# A nanobody against the N-terminal helices of a TPM domain

The surface covered by this nanobody is a largely hydrophobic stretch near the N-terminus of a TPM domain-containing protein from Pseudomonadota, formed by two helical segments and the short loop between them. All structures here are computed, and each verdict rests on a predicted interface rather than a measured affinity.

Target sequence: MEMRRFVKHLLTPGWWVRRAFRWPDRQAIRNAVATSELSHRGEIRFAAEGPLPLSNLLSGQTTRARATQLFDMLGVGNTREASGVLIYVQLVDRRVEILADHGIADRIAPTEWERICREMEVAFAQGDWRRGALEAIERTTQLLTVHFPGRPGNPNELEDSPRFF

Starting nanobody: QVQLQESGGGLVQAGGSLRLSCAASGRTDGIVGMGWFRQAPGTEREFVAAISVSNVRTYYADSVKGRFTISIDKAKNTVYLQMNSLKPEDTAVYYCAAVTMDPGGELYEYWGQGTQVTVSS

This is the structural model for those sequences.
């Protein structure tokens, strides 16, 4: 067990996520997701979390395992063409995971997602939560627009509002 | 910089009680949580109990629920662990830990030196 990580999750207050992403930041993120989806066929969800729930922390859950769990919980797989993308930020670990459903993942190299995650993490190391989130949405948008360009009548299948835990 | 000092350990018979204290000194205004961990010989350090300073929320390991109570005196920056119905398997060195948050949101952890608790059968 990585005790340094365990202690930080256990002892960090749950309200920290609301301080990192205040109401105007959440609205900016929502608007960026909504605008992004005008240019491509992907469906983006954004989620940020403070400390892990105690049971998940005691099990040693990794950031990627938590992102996979949230992908399912938030219904990111509930698209007709398997076109969902989750951007997940773990604020305590300052880590980012981007998970794409199979309709998207087969056509985009994993290293493209990793590069976006790395750029977000640089901003987060400086406490620039809003900027990091918006840049991630922009870079994800550029990637999706190239590989899955939008077309007239494409439905919006997922909620645009970000989730904060 | 935060310094943590544990006290209250000792030898007690099974079924008995002890109260541990952990006093925080130094730059204590940034403390966001405090807790207790323990380590028996040949094992890894394990979680016992924790308290969030901001909303006084408490957490317990399953092995101590109903027997141990964590509390805090914010004026003294001191956290307490009331240990009742002690069992030989509670024998360990008990460590206090604290997490601070700086104005930029950076998290730092601090540990005490530990206090020995020995529960005889």
């Amino acid at each position: 067990m990585e005790m340094r990580r365990f202690v930080k999750h256990l002892l960090t207050p749950g309200w920290w996520v609301r301080r990192a992403f205040r109401w105007p930041d959440r609205q900016a993120i929502r608007n960026a997701v909504a605008t992004s989806e005008l240019s491509h066929r992907g469906e983006i969800r954004f989620a940020a979390e403070g400390p892990l729930p105690l049971s998940n922390l005691l099990s040693g859950q990794t950031t990627r395992a938590r992102a996979t769990q949230l992908f399912d919980m938030l219904g990111v797989g509930n698209t007709r063409e398997a076109s969902g993308v989750l951007i997940y930020v773990q604020l305590v670990d300052r880590r980012v995971e981007i998970l794409a459903d199979h309709g998207i993942a087969d056509r985009i190299a994993p290293t493209e997602w990793e590069r976006i995650c790395r750029e977000m993490e640089v901003a987060f190391a400086q406490g620039d939560w809003r900027r990091g989130a918006l840049e991630a949405i922009e870079r994800t948008t550029q990637l999706l627009t190239v590989h899955f360009p939008g077309r007239p009548g494409n439905p919006n299948e997922l909620e645009d509002s970000p989730r904060f835990f | 910089q935060v310094q943590l000092q544990e006290s209250g350990g000792g030898l007690v018979q099974a079924g008995g009680s002890l109260r541990l204290s952990c006093a925080a000194s130094g730059r204590t205004d940034g403390i966001v949580g405090m807790g207790w961990f323990r380590q028996a010989p040949g094992t890894e350090r394990e979680f016992v109990a924790a308290i969030s300073v901001s909303n006084v929320r408490t957490y317990y390991a399953d092995s101590v629920k109903g027997r141990f109570t964590i509390s805090i005196d914010k004026a003294k920056n001191t956290v307490y662990l009331q240990m009742n119905s002690l069992k030989p398997e509670d024998t360990a060195v008990y460590y206090c830990a604290a997490v601070t948050m700086d104005p930029g949101g950076e998290l730092y952890e601090y540990w005490g030196q530990g206090t020995q608790v020995t529960v005889s059968s």

Numbering runs sequentially along each chain, without an antibody scheme. At the start, the binder's framework residues F37, R45, F47 and W111 together cover target M3, F6, V7 and L10. CDR1 meets target P13, CDR2 meets L10 and W15, and CDR3 extends from R4 across L11 and W16 to R94. Every mutation is in the binder and is made on the best design so far.

## The base of CDR3 and the CDR2 loop

V99E+E109Y alters two CDR3 residues: V99, which lies against target V7 and L11, and E109, which touches target R4. With both in place, the binder is predicted to underperform the starting design, and neither is kept. No reliable pose emerges. Burying a carboxylate among aliphatic side chains is a plausible cost, although the two changes cannot be separated.

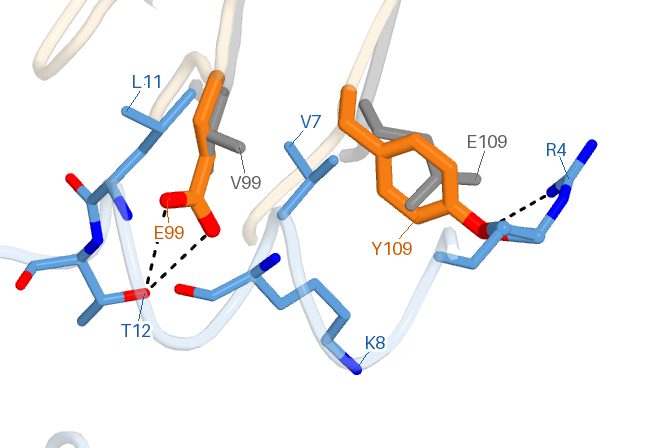
V99E+E109Y beside target R4, V7, K8, L11 and T12, with old side chains in gray, new ones in orange and target residues in blue. In every panel, a dashed line is a polar contact in that particular model; the description keeps to bonds found in a majority of the models.

V53I enlarges a CDR2 residue that has no consistent contact with the target. After this mutation, the predicted affinity is lower, so V53 stays. The mutant has no dependable placement on the target, and the contacts do not explain why one extra carbon matters.

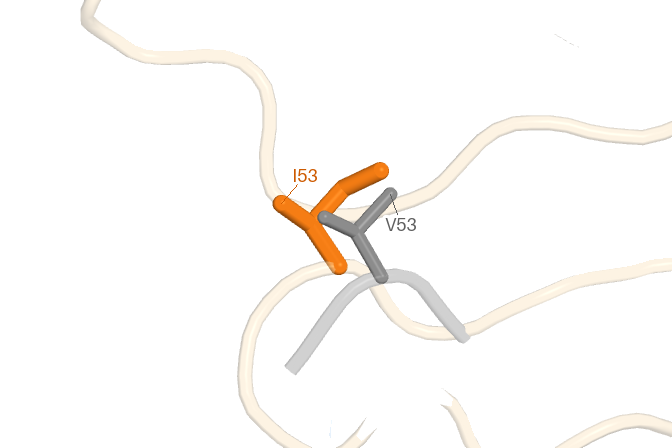
V53I, with no target residue near enough to draw.

S52F replaces a CDR2 serine that only grazes target P13. Under this mutation, the interface is expected to become much stronger, and the mutant becomes the best design so far. The ring lies against target L10, L11, T12 and P13, probably filling space that serine leaves open at the end of the helix. Elsewhere, binder E106 gains packing against target R94 and binder L107 against V92, while binder A50 loses touch with L10.

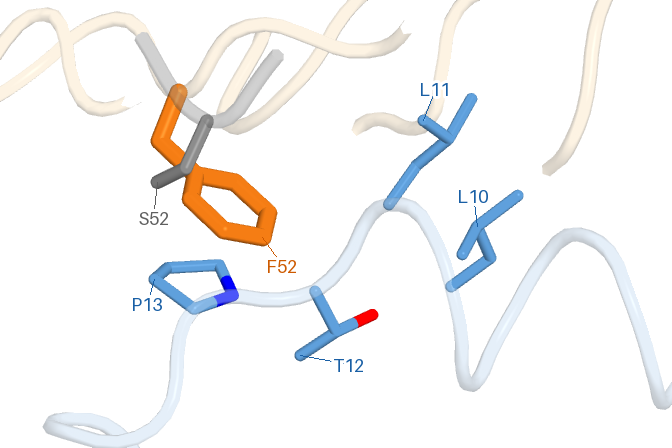
S52F beside target L10, L11, T12 and P13.

Y59F+E109F removes the hydroxyl from a CDR2 tyrosine with no stable target contact and replaces a glutamate that now forms salt bridges with target R4 and K8. Introducing the pair sharply lowers the predicted affinity, and the mutant is dropped. Its position on the target is uncertain. Loss of the charge pairing is the likelier cause, though this mutant alone cannot establish that.

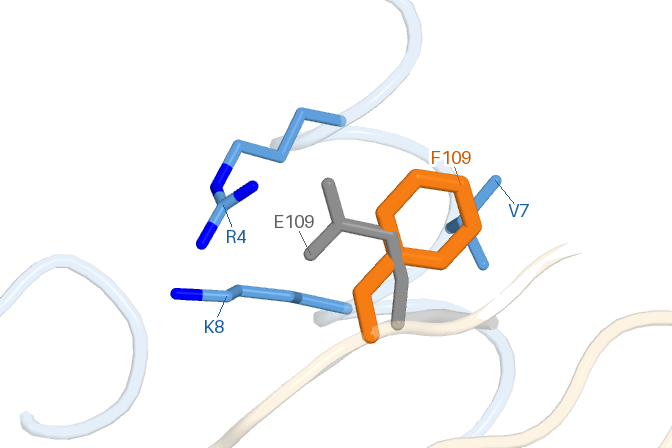
E109F beside target R4, V7 and K8.

F52A+R57T trims the ring that covers target L10 through P13 and replaces a CDR2 arginine that makes no lasting contact. With these mutations in place, the modelled binder falls far short of the S52F design, which is retained. No convincing complex forms in the model. Alanine presumably reopens the space that phenylalanine fills, although R57T may also contribute.

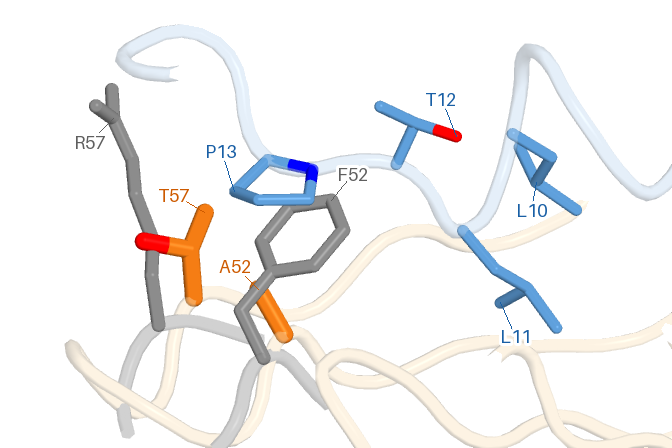
F52A+R57T beside target L10, L11, T12 and P13.

## CDR3 and the target's basic residues

G105M adds a side chain to a CDR3 glycine whose backbone hydrogen-bonds to target R94. After this mutation, the computed affinity is about the same, and the glycine is kept. Methionine reaches target W16, R19, A20 and W129, but the hydrogen bond is no longer seen. The new packing may simply offset that loss.

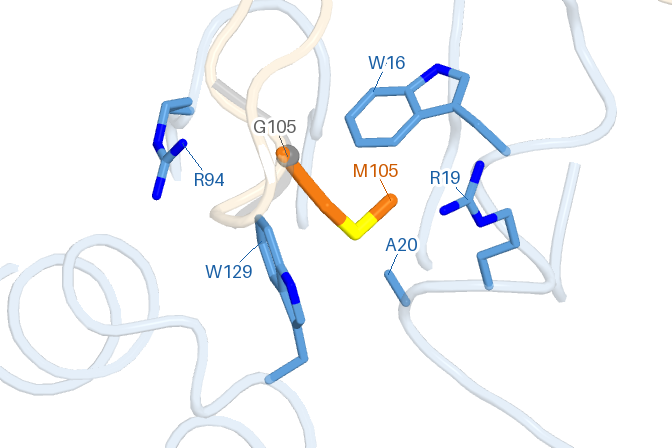
G105M among target W16, R19, A20, R94 and W129.

G33R+G104R replaces two glycines: G33 in CDR1, in light contact with target L11, and G104 in CDR3, whose backbone hydrogen-bonds to target R94. Under these mutations, the interface is predicted to become much weaker, and the pair is discarded. The model settles on no clear pose. Binder position 33 sits close to the target helix, where a long, charged side chain probably has no room, but either arginine could be responsible.

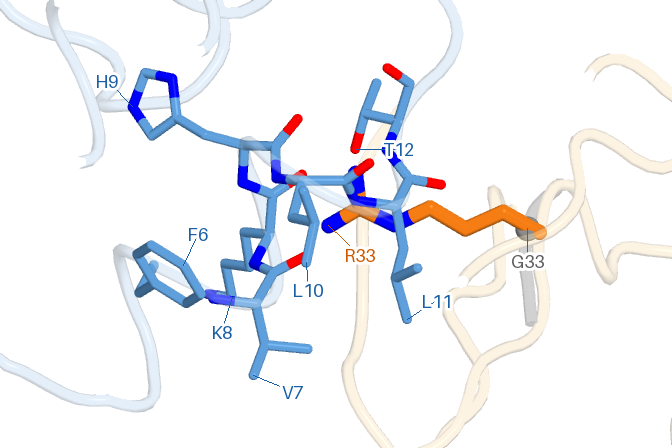
G33R beside target F6 through T12, with the mutant superimposed on the earlier design's pose.

Y59F+G104R combines the hydroxyl removal at Y59, which has no steady partner on the target, with arginine at the glycine bonded to target R94. Introducing them raises the predicted affinity, and both join F52 in the best design so far. F59 still has no regular contact and R104 keeps the same backbone hydrogen bond, so the contacts neither explain the gain nor assign it to one mutation. Their tolerance here does point to E109F and G33R as the likely liabilities in the earlier pairs.

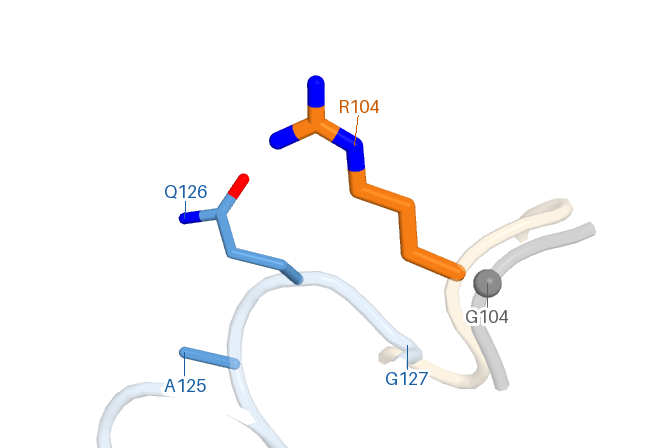
G104R near target A125, Q126 and G127.

E109F, now made alone, replaces the glutamate that rests against target R4 and forms a salt bridge with it. With this mutation in place, the binder is predicted to perform far below the best design so far, and E109 stays. The ring touches target R4, V7 and K8, and binder L107 gains contact with target W16. The added packing apparently cannot replace a negative charge beside two basic residues, a reading consistent with both earlier mutants carrying an aromatic residue here.

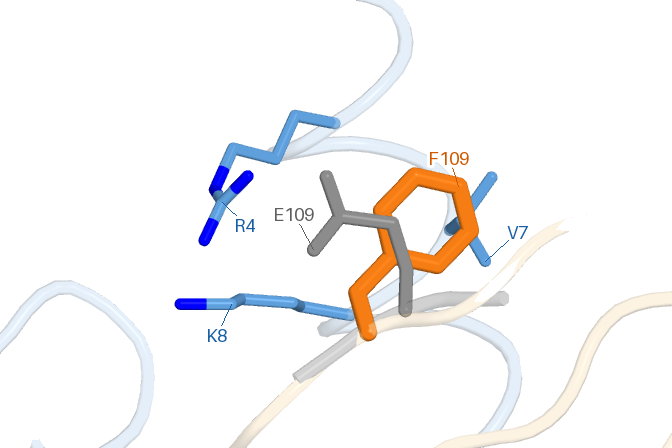
E109F against target R4, V7 and K8.

## The binder surface facing target L11

M34P+V99A changes a CDR1 methionine that only brushes target L11 and shortens the valine lying against target V7 and L11. After these mutations, the expected affinity is far lower, and neither is carried forward. The mutant cannot be placed reliably. Proline may distort the strand leading out of CDR1, while alanine would cover less of the helix, and their shares of the loss are unknown.

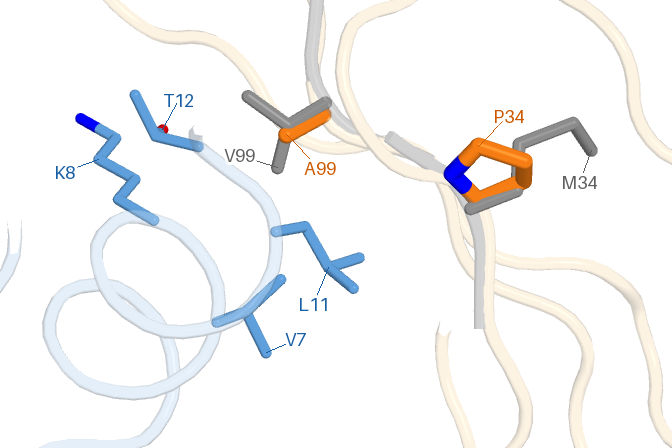
M34P+V99A near target V7, K8, L11 and T12, with the mutant superimposed on the earlier design's pose.

G35D puts an acidic side chain on a CDR1 glycine that lightly touches target L11. Under this mutation, the modelled interface becomes much weaker, so G35 is retained. There is no well-defined pose from which to read contacts. Aspartate would face target V7, L10 and L11, where it probably finds too little room and no partner for its charge.

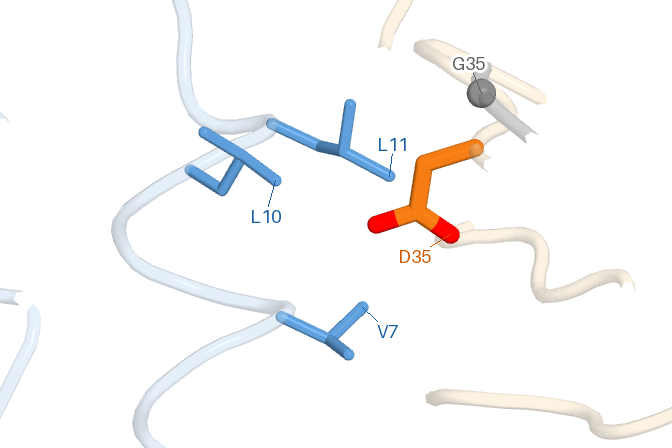
G35D beside target V7, L10 and L11.

## The three CDRs around the target's central loop

F52P+R104Y replaces the ring resting on target L11, T12 and P13, along with the arginine whose backbone bonds to target R94. Introducing the pair greatly lowers the predicted affinity, and it is set aside. P52 barely reaches target L11, while Y104 only skims R94, F124 through G127, and W129. Binder A50 regains target L10 and binder E109 forms a salt bridge with target K8. These gains seem too small to repay the lost aromatic packing and hydrogen bond.

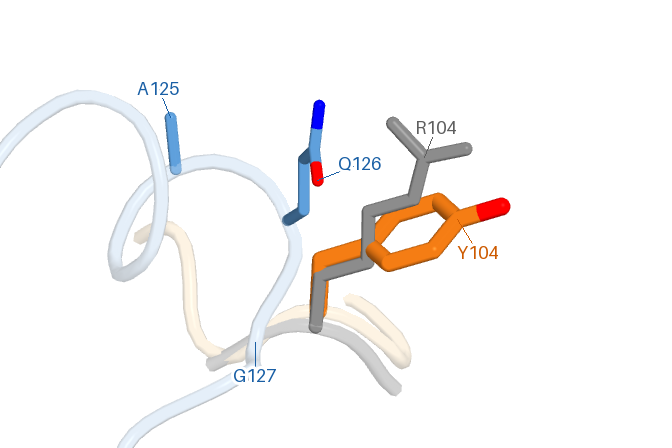
R104Y near target A125, Q126 and G127.

G33A+S54Y adds a methyl group at the glycine next to target L11 and replaces a CDR2 serine that both touches and hydrogen-bonds to target W15. With these mutations in place, the binder is predicted to underperform the best design so far, which stands. It adopts a different pose, with A33 grazing target M3 and V7 and Y54 making no consistent contact. Crowding at position 33 or loss of the bond to W15 could each drive the shift.

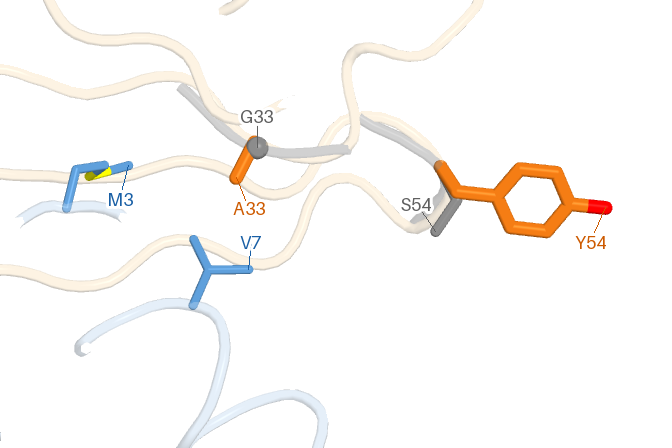
G33A+S54Y with target M3 and V7, the earlier binder superimposed on the mutant's pose.

G33P+R104S places proline at the same glycine beside target L11 and shortens the arginine bonded through its backbone to target R94. After these mutations, the computed affinity is lower, and neither is kept. The pose again differs: P33 lies against target M3 and V7, and S104 has no stable contact. All three replacements of G33 accompany a shifted or uncertain pose, suggesting that the original fit needs glycine, though none is tested alone.

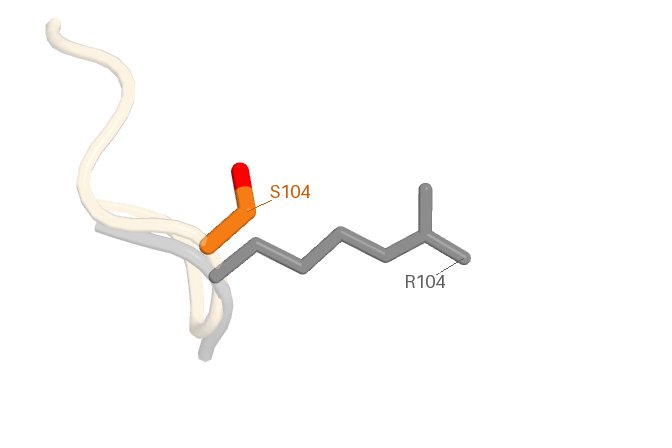
R104S, with the earlier binder superimposed on the mutant's pose and no target residue near enough to draw.

F52W+S54T enlarges the ring on target L11, T12 and P13 and adds a methyl group to the serine bonded to target W15. Under these mutations, the interface is predicted to become stronger, and both are kept. W52 extends the packing to target G14 and hydrogen-bonds to the backbone of target L10, while T54 preserves the bond to W15. Binder A50, N55 and F59 gain contacts with target L10, W15 and L54, respectively. The indole's larger surface and NH donor plausibly suit this helix end, but the gain belongs to the pair.

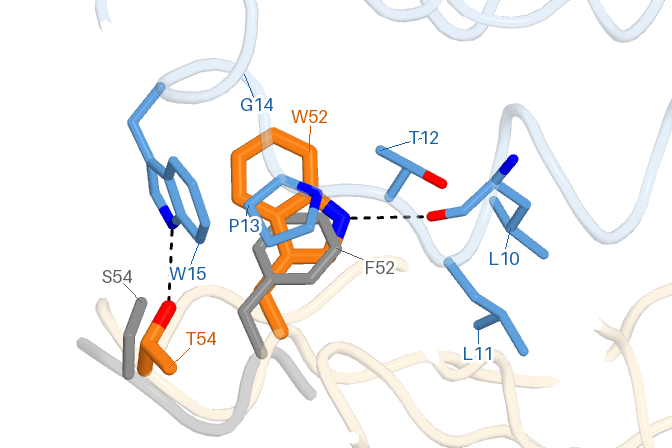
F52W+S54T beside target L10 through W15.

## The interface as a whole

The best design overall carries S52W+S54T+Y59F+G104R. Its modelled pose is well defined, and it is predicted to bind far better than the starting nanobody.

Final sequence: QVQLQESGGGLVQAGGSLRLSCAASGRTDGIVGMGWFRQAPGTEREFVAAIWVTNVRTFYADSVKGRFTISIDKAKNTVYLQMNSLKPEDTAVYYCAAVTMDPRGELYEYWGQGTQVTVSS

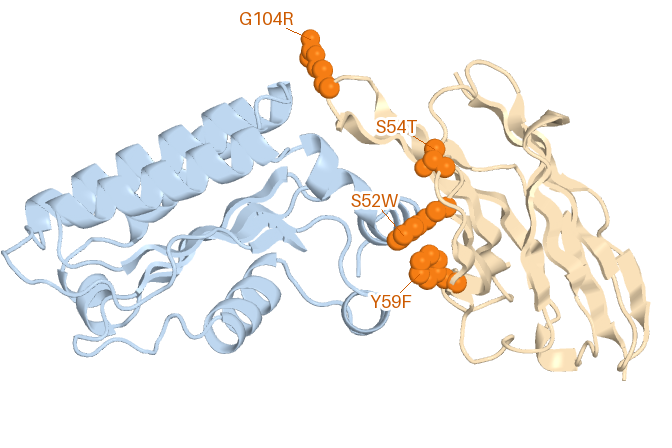
The whole final complex, with the target in pale blue, the binder in pale orange and side chains that differ from the start as orange spheres.

The predictions favor a large aromatic residue at binder position 52, covering the target from the end of its first helix into the following loop, with tryptophan adding a hydrogen bond. They also favor a small hydroxyl residue at 54 for target W15 and glutamate at 109 for target R4. Binder F37, F47, V99 and W111 supply hydrophobic cover for the first helix, while M101 and L107 meet target W16 and G105 and E106 engage target R94. F59 and R104 are favored as a pair, for reasons that remain unclear.

Glycine appears best at binder positions 33 and 35, close to target L11, whose backbone hydrogen-bonds to G33 in the final model. The predictions argue against placing charge on the helix's hydrophobic face, shrinking the side chain at 52, or trading the salt bridge at 109 for aromatic packing.